Binder substitutions at a strand edge of a coenzyme F420-dependent NADP oxidoreductase

An exposed strand edge flanked by helices poses a double chemical problem: a binder must satisfy the strand's backbone hydrogen bonds while fitting the nonpolar and charged side chains around it. Such a site on coenzyme F420-dependent NADP oxidoreductase was the target of a 64-residue minibinder. All structures and outcomes here came from structure prediction, not measurement, and real binding may differ.

Target sequence: MPNTPCKIREGMTVDNDIIRNIFSSIGRCRFLDEKHFDACTALAGSGPAFACLFIEAMADGGVMMGLPRAEALELAAQTLQGAARMVLQGKNHPAQIKDSVTTPGGCTIAGLLALEDGKVRSTIARGIQVATERASELGQPAKK

Starting binder: MSIRSVIKVLERVLKEVEKSDGQAVVTFRDDKGNGWIVIIEVDPDNRDDIIETILSLIEILRSQ

Predicted starting complex, target first:
């Protein structure tokens, strides 16, 4: 890089390798295909709110069944964290993890079928679709 | 991508790290229109170290 003040201001650019190096020093940095940008933004940006909604709903179920609120929240949060960690660290498909804790005729399959009656998969997926479409609207140039 | 733009993204990342427990996520576009996502795992044990690293990076880039 030039060392003069004028050259520094005019010549201050970085390429993709430098971008990747800078941000990888503080976290995971990934290049996104242009056509996937809005969906990735919606999934990662709105996903925490969805996850908190799931934690709260799971805790509500625990409270309904007699758990104190604070313990239900802690168990729900720890459970989601553990499941997510297994997917990321063990590289297991979520379906394999789900099946490994689903015993024949047990409580897990009963609960899963109640969730399927509520169309939980399509509802979550539709939520991401809506968030993605909204992100696309907000990213478009101003009308003026 | 200009250094000023990289600094602005780092400032957004800093803001997300300061308010997040668990995960800070920022997406941005470079000069060619390519998208990037940065995902940072944040907890009480590492937050201050991450903040210091971001501030150091900003200082280095401003000194260019």
């Amino acid at each position: 890089m030039p060392n003069t003040p004028c050259k520094i201001r005019e010549g201050m650019t970085v390429d993709n390798d430098i971008i990747r190096n800078i941000f990888s020093s503080i976290g995971r940095c990934r290049f996104l295909d242009e056509k996937h940008f809005d969906a990735c933004t919606a999934l990662a940006g709105s996903g925490p709110a969805f996850a908190c909604l799931f934690i709260e709903a799971m805790a509500d179920g625990g409270v309904m069944m007699g758990l104190p609120r604070a313990e239900a929240l802690e168990l729900a949060a720890q459970t989601l964290q553990g499941a997510a960690r297994m997917v990321l660290q063990g590289k297991n498909h979520p379906a394999q993890i789900k099946d490994s804790v689903t015993t024949p005729g047990g409580c897990t399959i009963a609960g899963l079928l109640a969730l399927e009656d509520g169309k939980v998969r399509s509802t979550i997926a539709r939520g991401i679709q809506v968030a993605t479409e909204r992100a696309s609207e907000l990213g478009q140039p101003a009308k003026k | 991508m200009s250094i000023r733009s990289v600094i602005k993204v780092l400032e957004r990342v800093l803001k997300e790290v300061e308010k997040s427990d668990g995960q800070a996520v920022v997406t941005f576009r470079d000069d060619k229109g390519n998208g990037w996502i940065v995902i940072i795992e944040v907890d009480p044990d590492n937050r201050d170290d991450i903040i210091e690293t971001i501030l150091s990076l900003i200082e280095i880039l401003r000194s260019q």

Initially, the binder's second strand paired with target R28, R30 and L32, while its helices covered target I22, F23 and I26. Each trial altered the working design, meaning the best so far, and was compared with it. Residues belong to the binder unless marked as the target's.

Trial 1 made I3V+V6P+N34A+I54E, at positions touching target M12, F23, F31 and I26, respectively. Predicted binding was weaker, and no reliable placement emerged. Proline in a helix or a charge against target I26 could have been responsible.

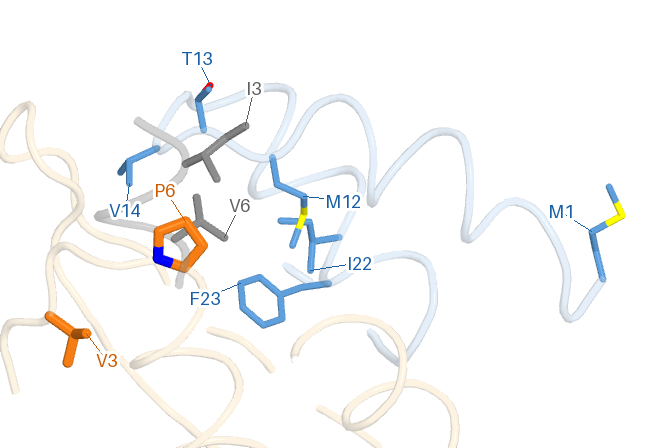
Binder V6P and I3V near target M12, V14 and F23, with old side chains gray, new ones orange and target residues blue. The close-ups each come from a single predicted structure, whose polar contacts are dashed; the description keeps to bonds found in a majority of the models.

Trial 2, M1L+F28Q+V38R, replaced residues that together covered target I19 and F23. The result was a predicted loss, with the binder's position uncertain. Glutamine and arginine probably suited this nonpolar patch poorly.

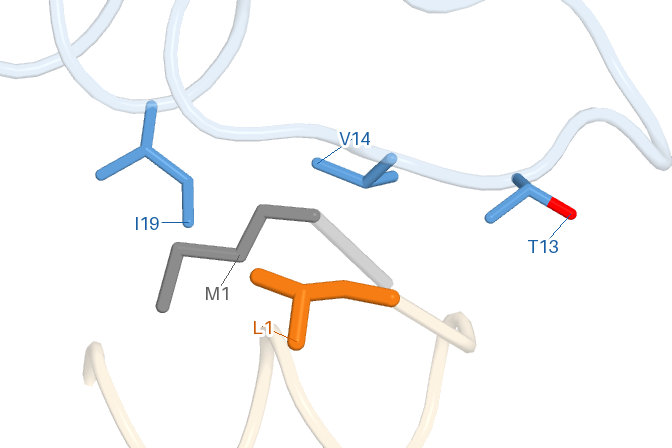
Binder M1L beside target T13, V14 and I19.

In trial 3, V25L enlarged a first-strand residue resting on target A44. Predicted binding was essentially unchanged, and valine stayed. Leucine reached no new partner, while T27 lost contact with target T41.

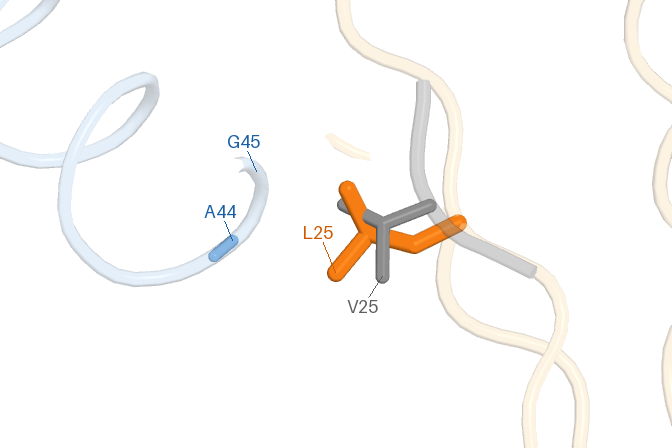
Binder V25L beside target A44 and G45.

Trial 4 combined V9A+L10I+I37F+I39A. In the first helix, V9 and L10 had touched target F23, while I37 and I39 paired with the target strand. The modelled interaction got weaker, leaving no dependable structure from which to identify the cause.

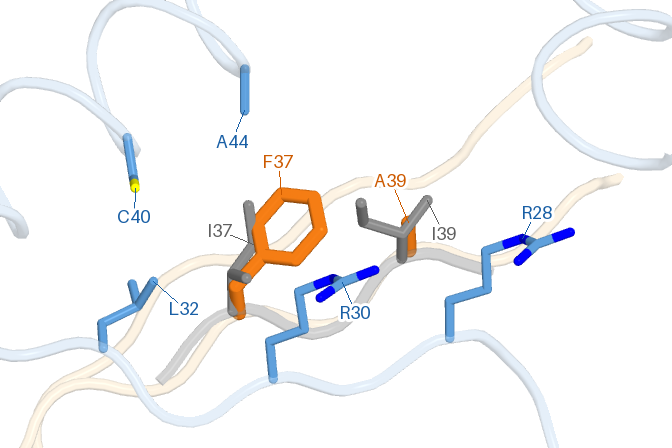
Binder I37F and I39A near target R28, R30 and L32.

Trial 5 introduced V25Y+F28I+I37M+L57I. V25 had touched target A44, F28 target I19 and F23, I37 target L32, and L57 target I22. A large predicted gain made this the working design. Y25 lay against target C40, T41 and A44 and hydrogen-bonded to the target T41 backbone, while M37 reached target R30 and C40. I28 retained target F23, and I57 target I22. Elsewhere, Q23 and G33 gained hydrogen bonds to the backbone of target A44 and E34, respectively. Fuller coverage of that target helix plausibly helped, although this trial isolated no substitution.

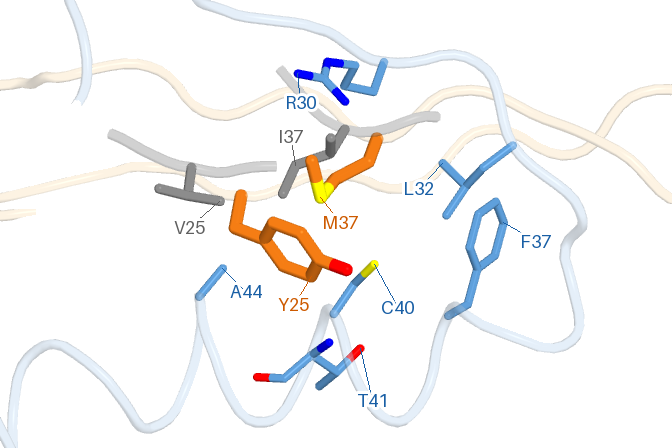
Binder I37M and V25Y near target R30, C40, T41 and A44.

Trial 6 made the reversion M37I, removing the methionine that lay against target R30 and C40. This was predicted to weaken binding. Isoleucine kept the strand pairing and touched target F37 and C40, but no longer packed against target R30. Methionine's longer, unbranched chain apparently fitted better between strand and helix.

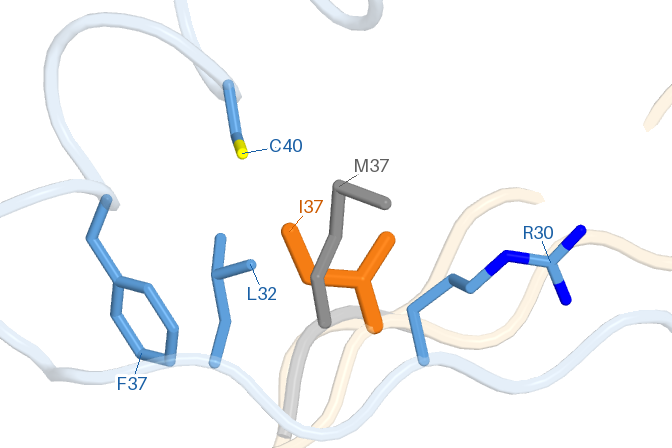
Binder M37I among target R30, L32, F37 and C40.

In trial 7, M1F+R29N+I57N replaced residues touching target I19, F37 and I22, respectively, with R29 also forming a salt bridge to target E34. Predicted binding was much weaker. The new residues kept those packing partners, but the salt bridge disappeared. Its removal and a polar amide against target I22 were both plausible costs.

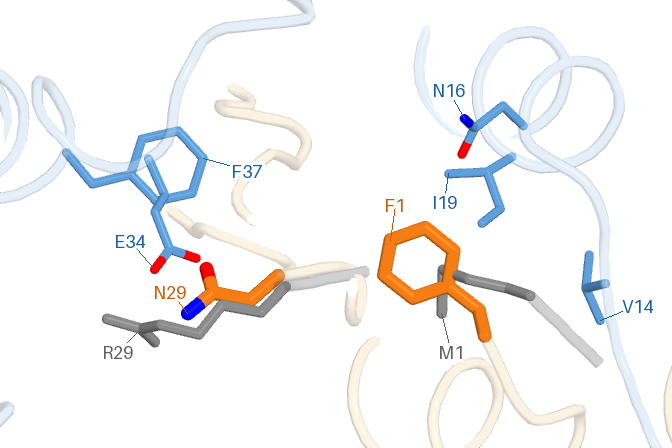
Binder M1F and R29N near target I19, E34 and F37.

Trial 8 tested G35F+W36F+Q64N. G35 had paired with target L32, W36 had spanned the target's helix and strand from N16 to F31, and terminal Q64 had hydrogen-bonded to target R9. A large predicted loss followed. F35 gained packing along target L32 to E34 and on target F37 and C40, but F36 lost target N16, R20 and R30, and Y25 lost packing on target C40 and T41. Bulk at position 35 may have displaced Y25, compounding the smaller ring's reduced reach at position 36.

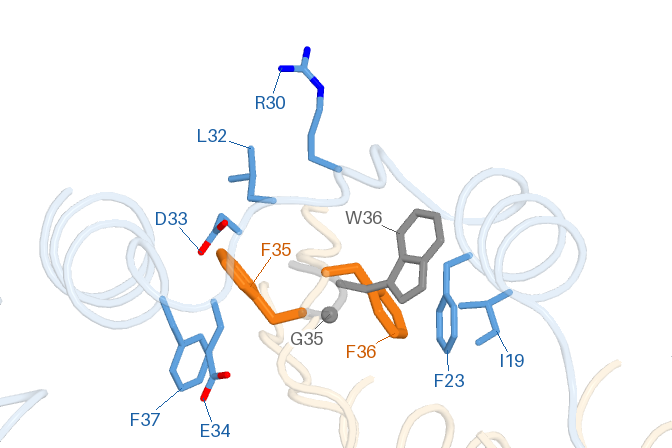
Binder W36F and G35F near target I19, F23, L32 and F37.

Trial 9 made I3Q+M37V+I39Y. I3 had held the target loop around M12, M37 had touched target R30 and C40, and I39 target A44. The modelled interaction became far weaker, and the binder could not be placed with confidence. Shortening M37 may have contributed, consistent with trial 6.

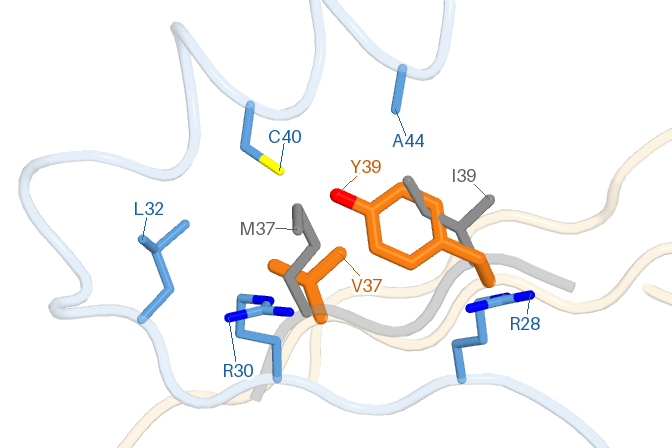
Binder M37V and I39Y near target R28, R30, C40 and A44.

In trial 10, S2Y+Q23F+R29Y put aromatic rings at positions contacting target G11, A44 and E34, respectively. This was predicted to weaken binding greatly. The binder shifted, Y29 reached target K7 and R9, and M1 and I3 lost backbone bonds to target V14 and M12. The new contacts apparently could not replace these bonds, the salt bridge and Q23's hydrogen bond.

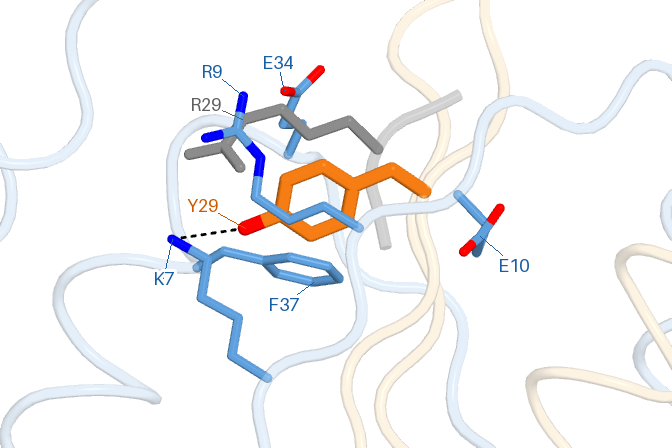
Binder R29Y among target K7, R9, E34 and F37.

Trial 11, N34Q, lengthened a second-strand amide that touched target F31. Predicted binding was stronger, and the variant became the working design. Glutamine extended the contact to target L32 and D33, while I39 exchanged packing on target A44 for target R28. The extra methylene probably let the side chain follow the target strand further.

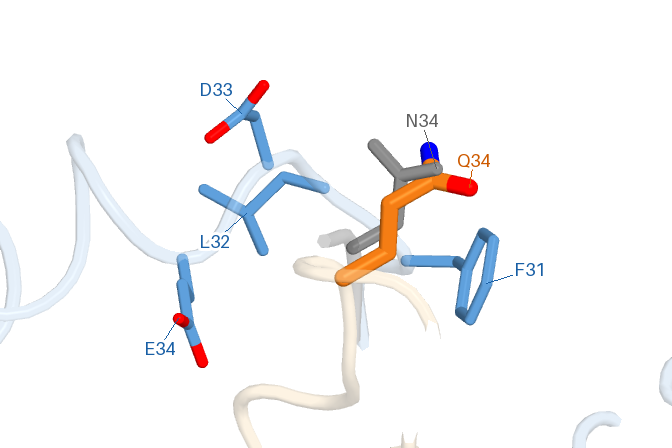
Binder N34Q beside target F31, L32 and D33.

Trial 12 made S2N, where serine only grazed target M12, T13 and V14. The modelled interaction stayed about the same, so serine was retained. Asparagine also merely skimmed this loop, which probably explained the indifference.

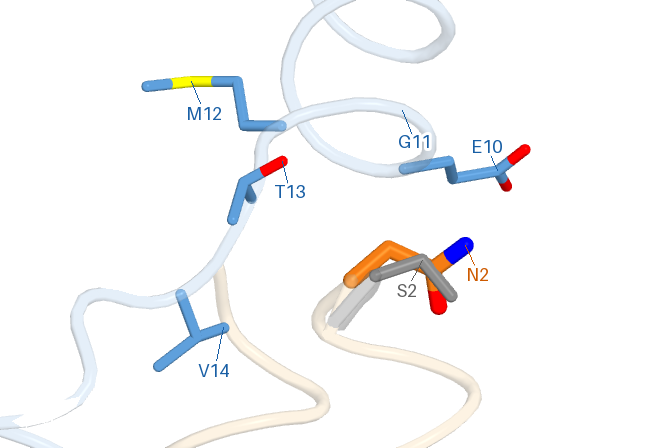
Binder S2N beside the target loop from E10 to V14.

Trial 13 combined S2Y+Q23F+M37E. Besides the peripheral serine, it replaced Q23, which contacted target A44 and P48, and M37, against target R30 and C40. The predicted loss was large, and no trustworthy arrangement remained. Despite the nearby target arginine, glutamate may have been costly to bury, though the added rings could also have interfered.

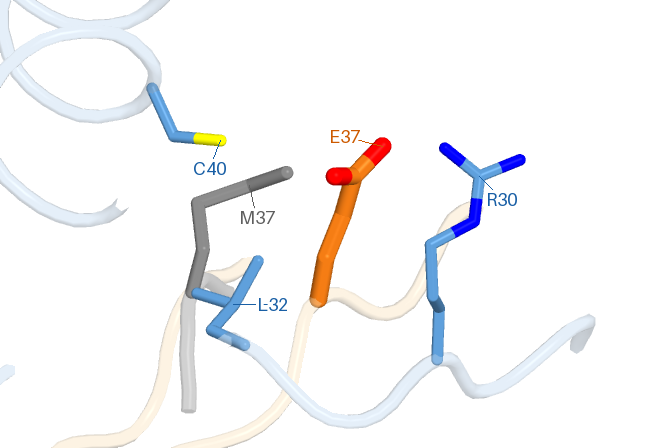
Binder M37E near target R30, L32 and C40.

In trial 14, Q23L+R29K+Q34R+Q64L altered the hydrogen-bond partner of target A44, the salt-bridge partner of target E34, the residue along target F31 to D33, and a terminus brushing target R9. Predicted binding weakened sharply. K29 kept the salt bridge and R34 kept its neighbours, but the bond to target A44 vanished, as did packing of position 29 on target F37 and of I39 on target R28. Preserving the charge pair was apparently insufficient.

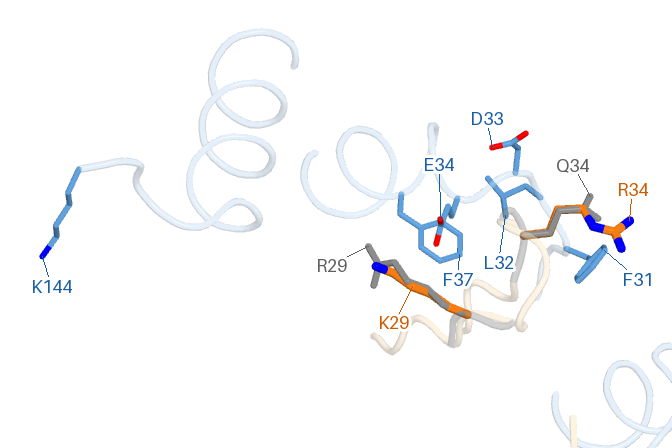
Binder Q34R and R29K near target F31, D33, E34 and F37.

Trial 15 tested I28N+D30H+G35S. I28 had rested on target F23, D30 had lightly touched target F31, and G35 had paired with target L32. The modelled interaction got much weaker. S35 gained a hydrogen bond to target E34, but N28 left target F23, and Y25 lost target C40 and T41. As in trial 8, a side chain at position 35 accompanied lost Y25 packing, suggesting crowding.

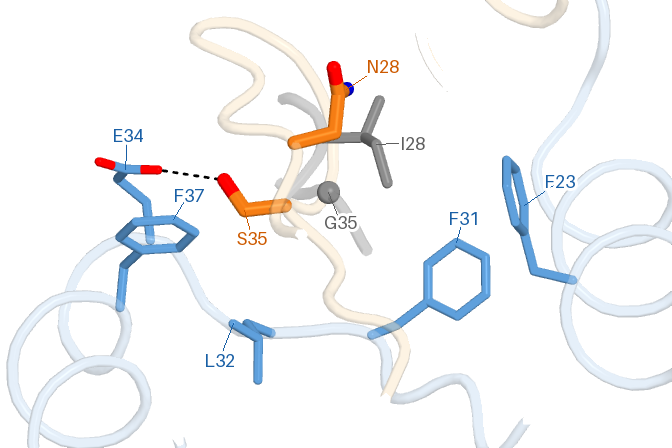
Binder G35S and I28N near target F23, L32, E34 and F37.

Trial 16 introduced S2N+V9G+Y25F. S2 had skirted the target loop, V9 had touched target F23, and Y25 had both packed against and hydrogen-bonded to the target helix at T41. The combination was predicted to strengthen binding and became the working design. F25 kept target C40, T41 and A44 without the hydrogen bond, suggesting that the ring mattered more than the hydroxyl. N2 touched target G11, G9 had no stable contact, and L10 gained target F23. These contacts did not clearly explain the gain.

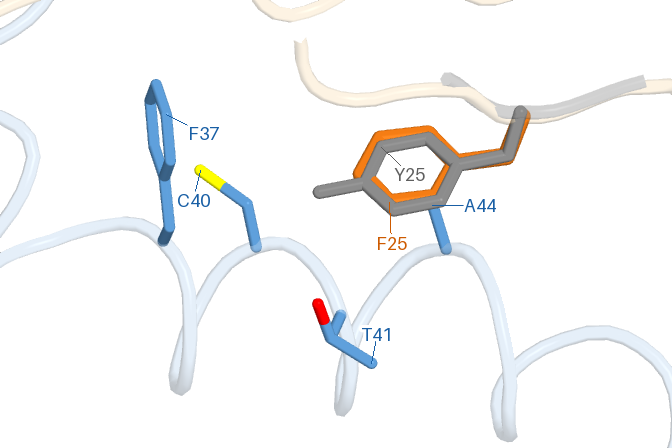
Binder Y25F beside target F37, C40, T41 and A44.

Trial 17 made W36F alone, shrinking the ring that touched target N16, I19, R20, F23, C29, R30 and F31. The outcome was a large predicted loss. Phenylalanine no longer reached target N16, R20 or R30, and Q34 lost packing on target F31 and L32. Tryptophan's broader ring therefore seemed necessary to span helix and strand fully.

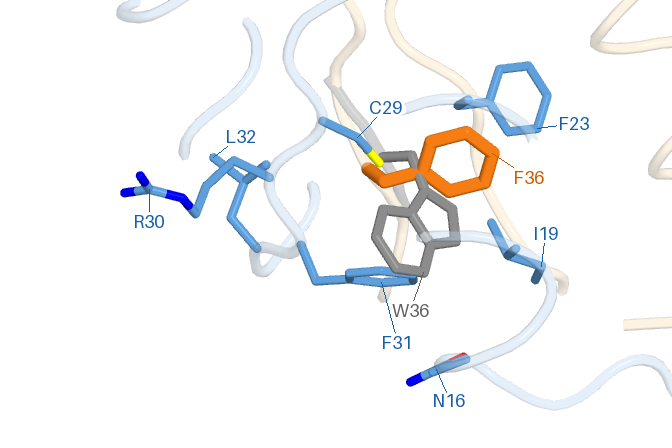
Binder W36F among target N16, I19, F23, R30 and F31.

The best design overall came from trial 16 and carried S2N+V9G+Y25F on top of the earlier gains, or S2N+V9G+V25F+F28I+N34Q+I37M+L57I relative to the start. Its predicted binding was far stronger than the starting binder's, and its interface was modelled with confidence.

Final binder: MNIRSVIKGLERVLKEVEKSDGQAFVTIRDDKGQGWMVIIEVDPDNRDDIIETILSIIEILRSQ

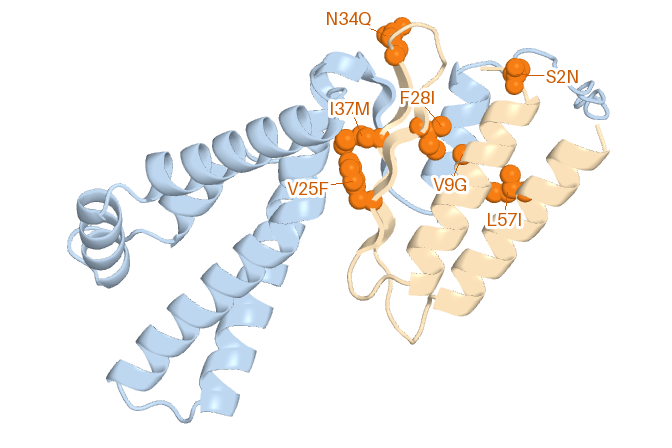
The final complex, with the target pale blue, the binder pale orange and side chains differing from the start as orange spheres.

The predictions favored a binder strand paired with target R28, R30 and L32 through positions 39, 37 and 35. Single substitutions gave the clearest preferences: tryptophan over phenylalanine at 36, methionine over isoleucine at 37, and glutamine over asparagine at 34. Combined substitutions suggested, less certainly, an aromatic ring at 25 against target C40, T41 and A44, glutamine at 23 for the target A44 backbone, arginine at 29 for target E34 and F37, and glycine at 35. They also favored nonpolar residues at 28, 38, 54 and 57 over target I22, F23 and I26. The changes to avoid, on these predictions, were polar groups on that hydrophobic patch, a smaller ring at 36, and added bulk at 35, even where it created new contacts.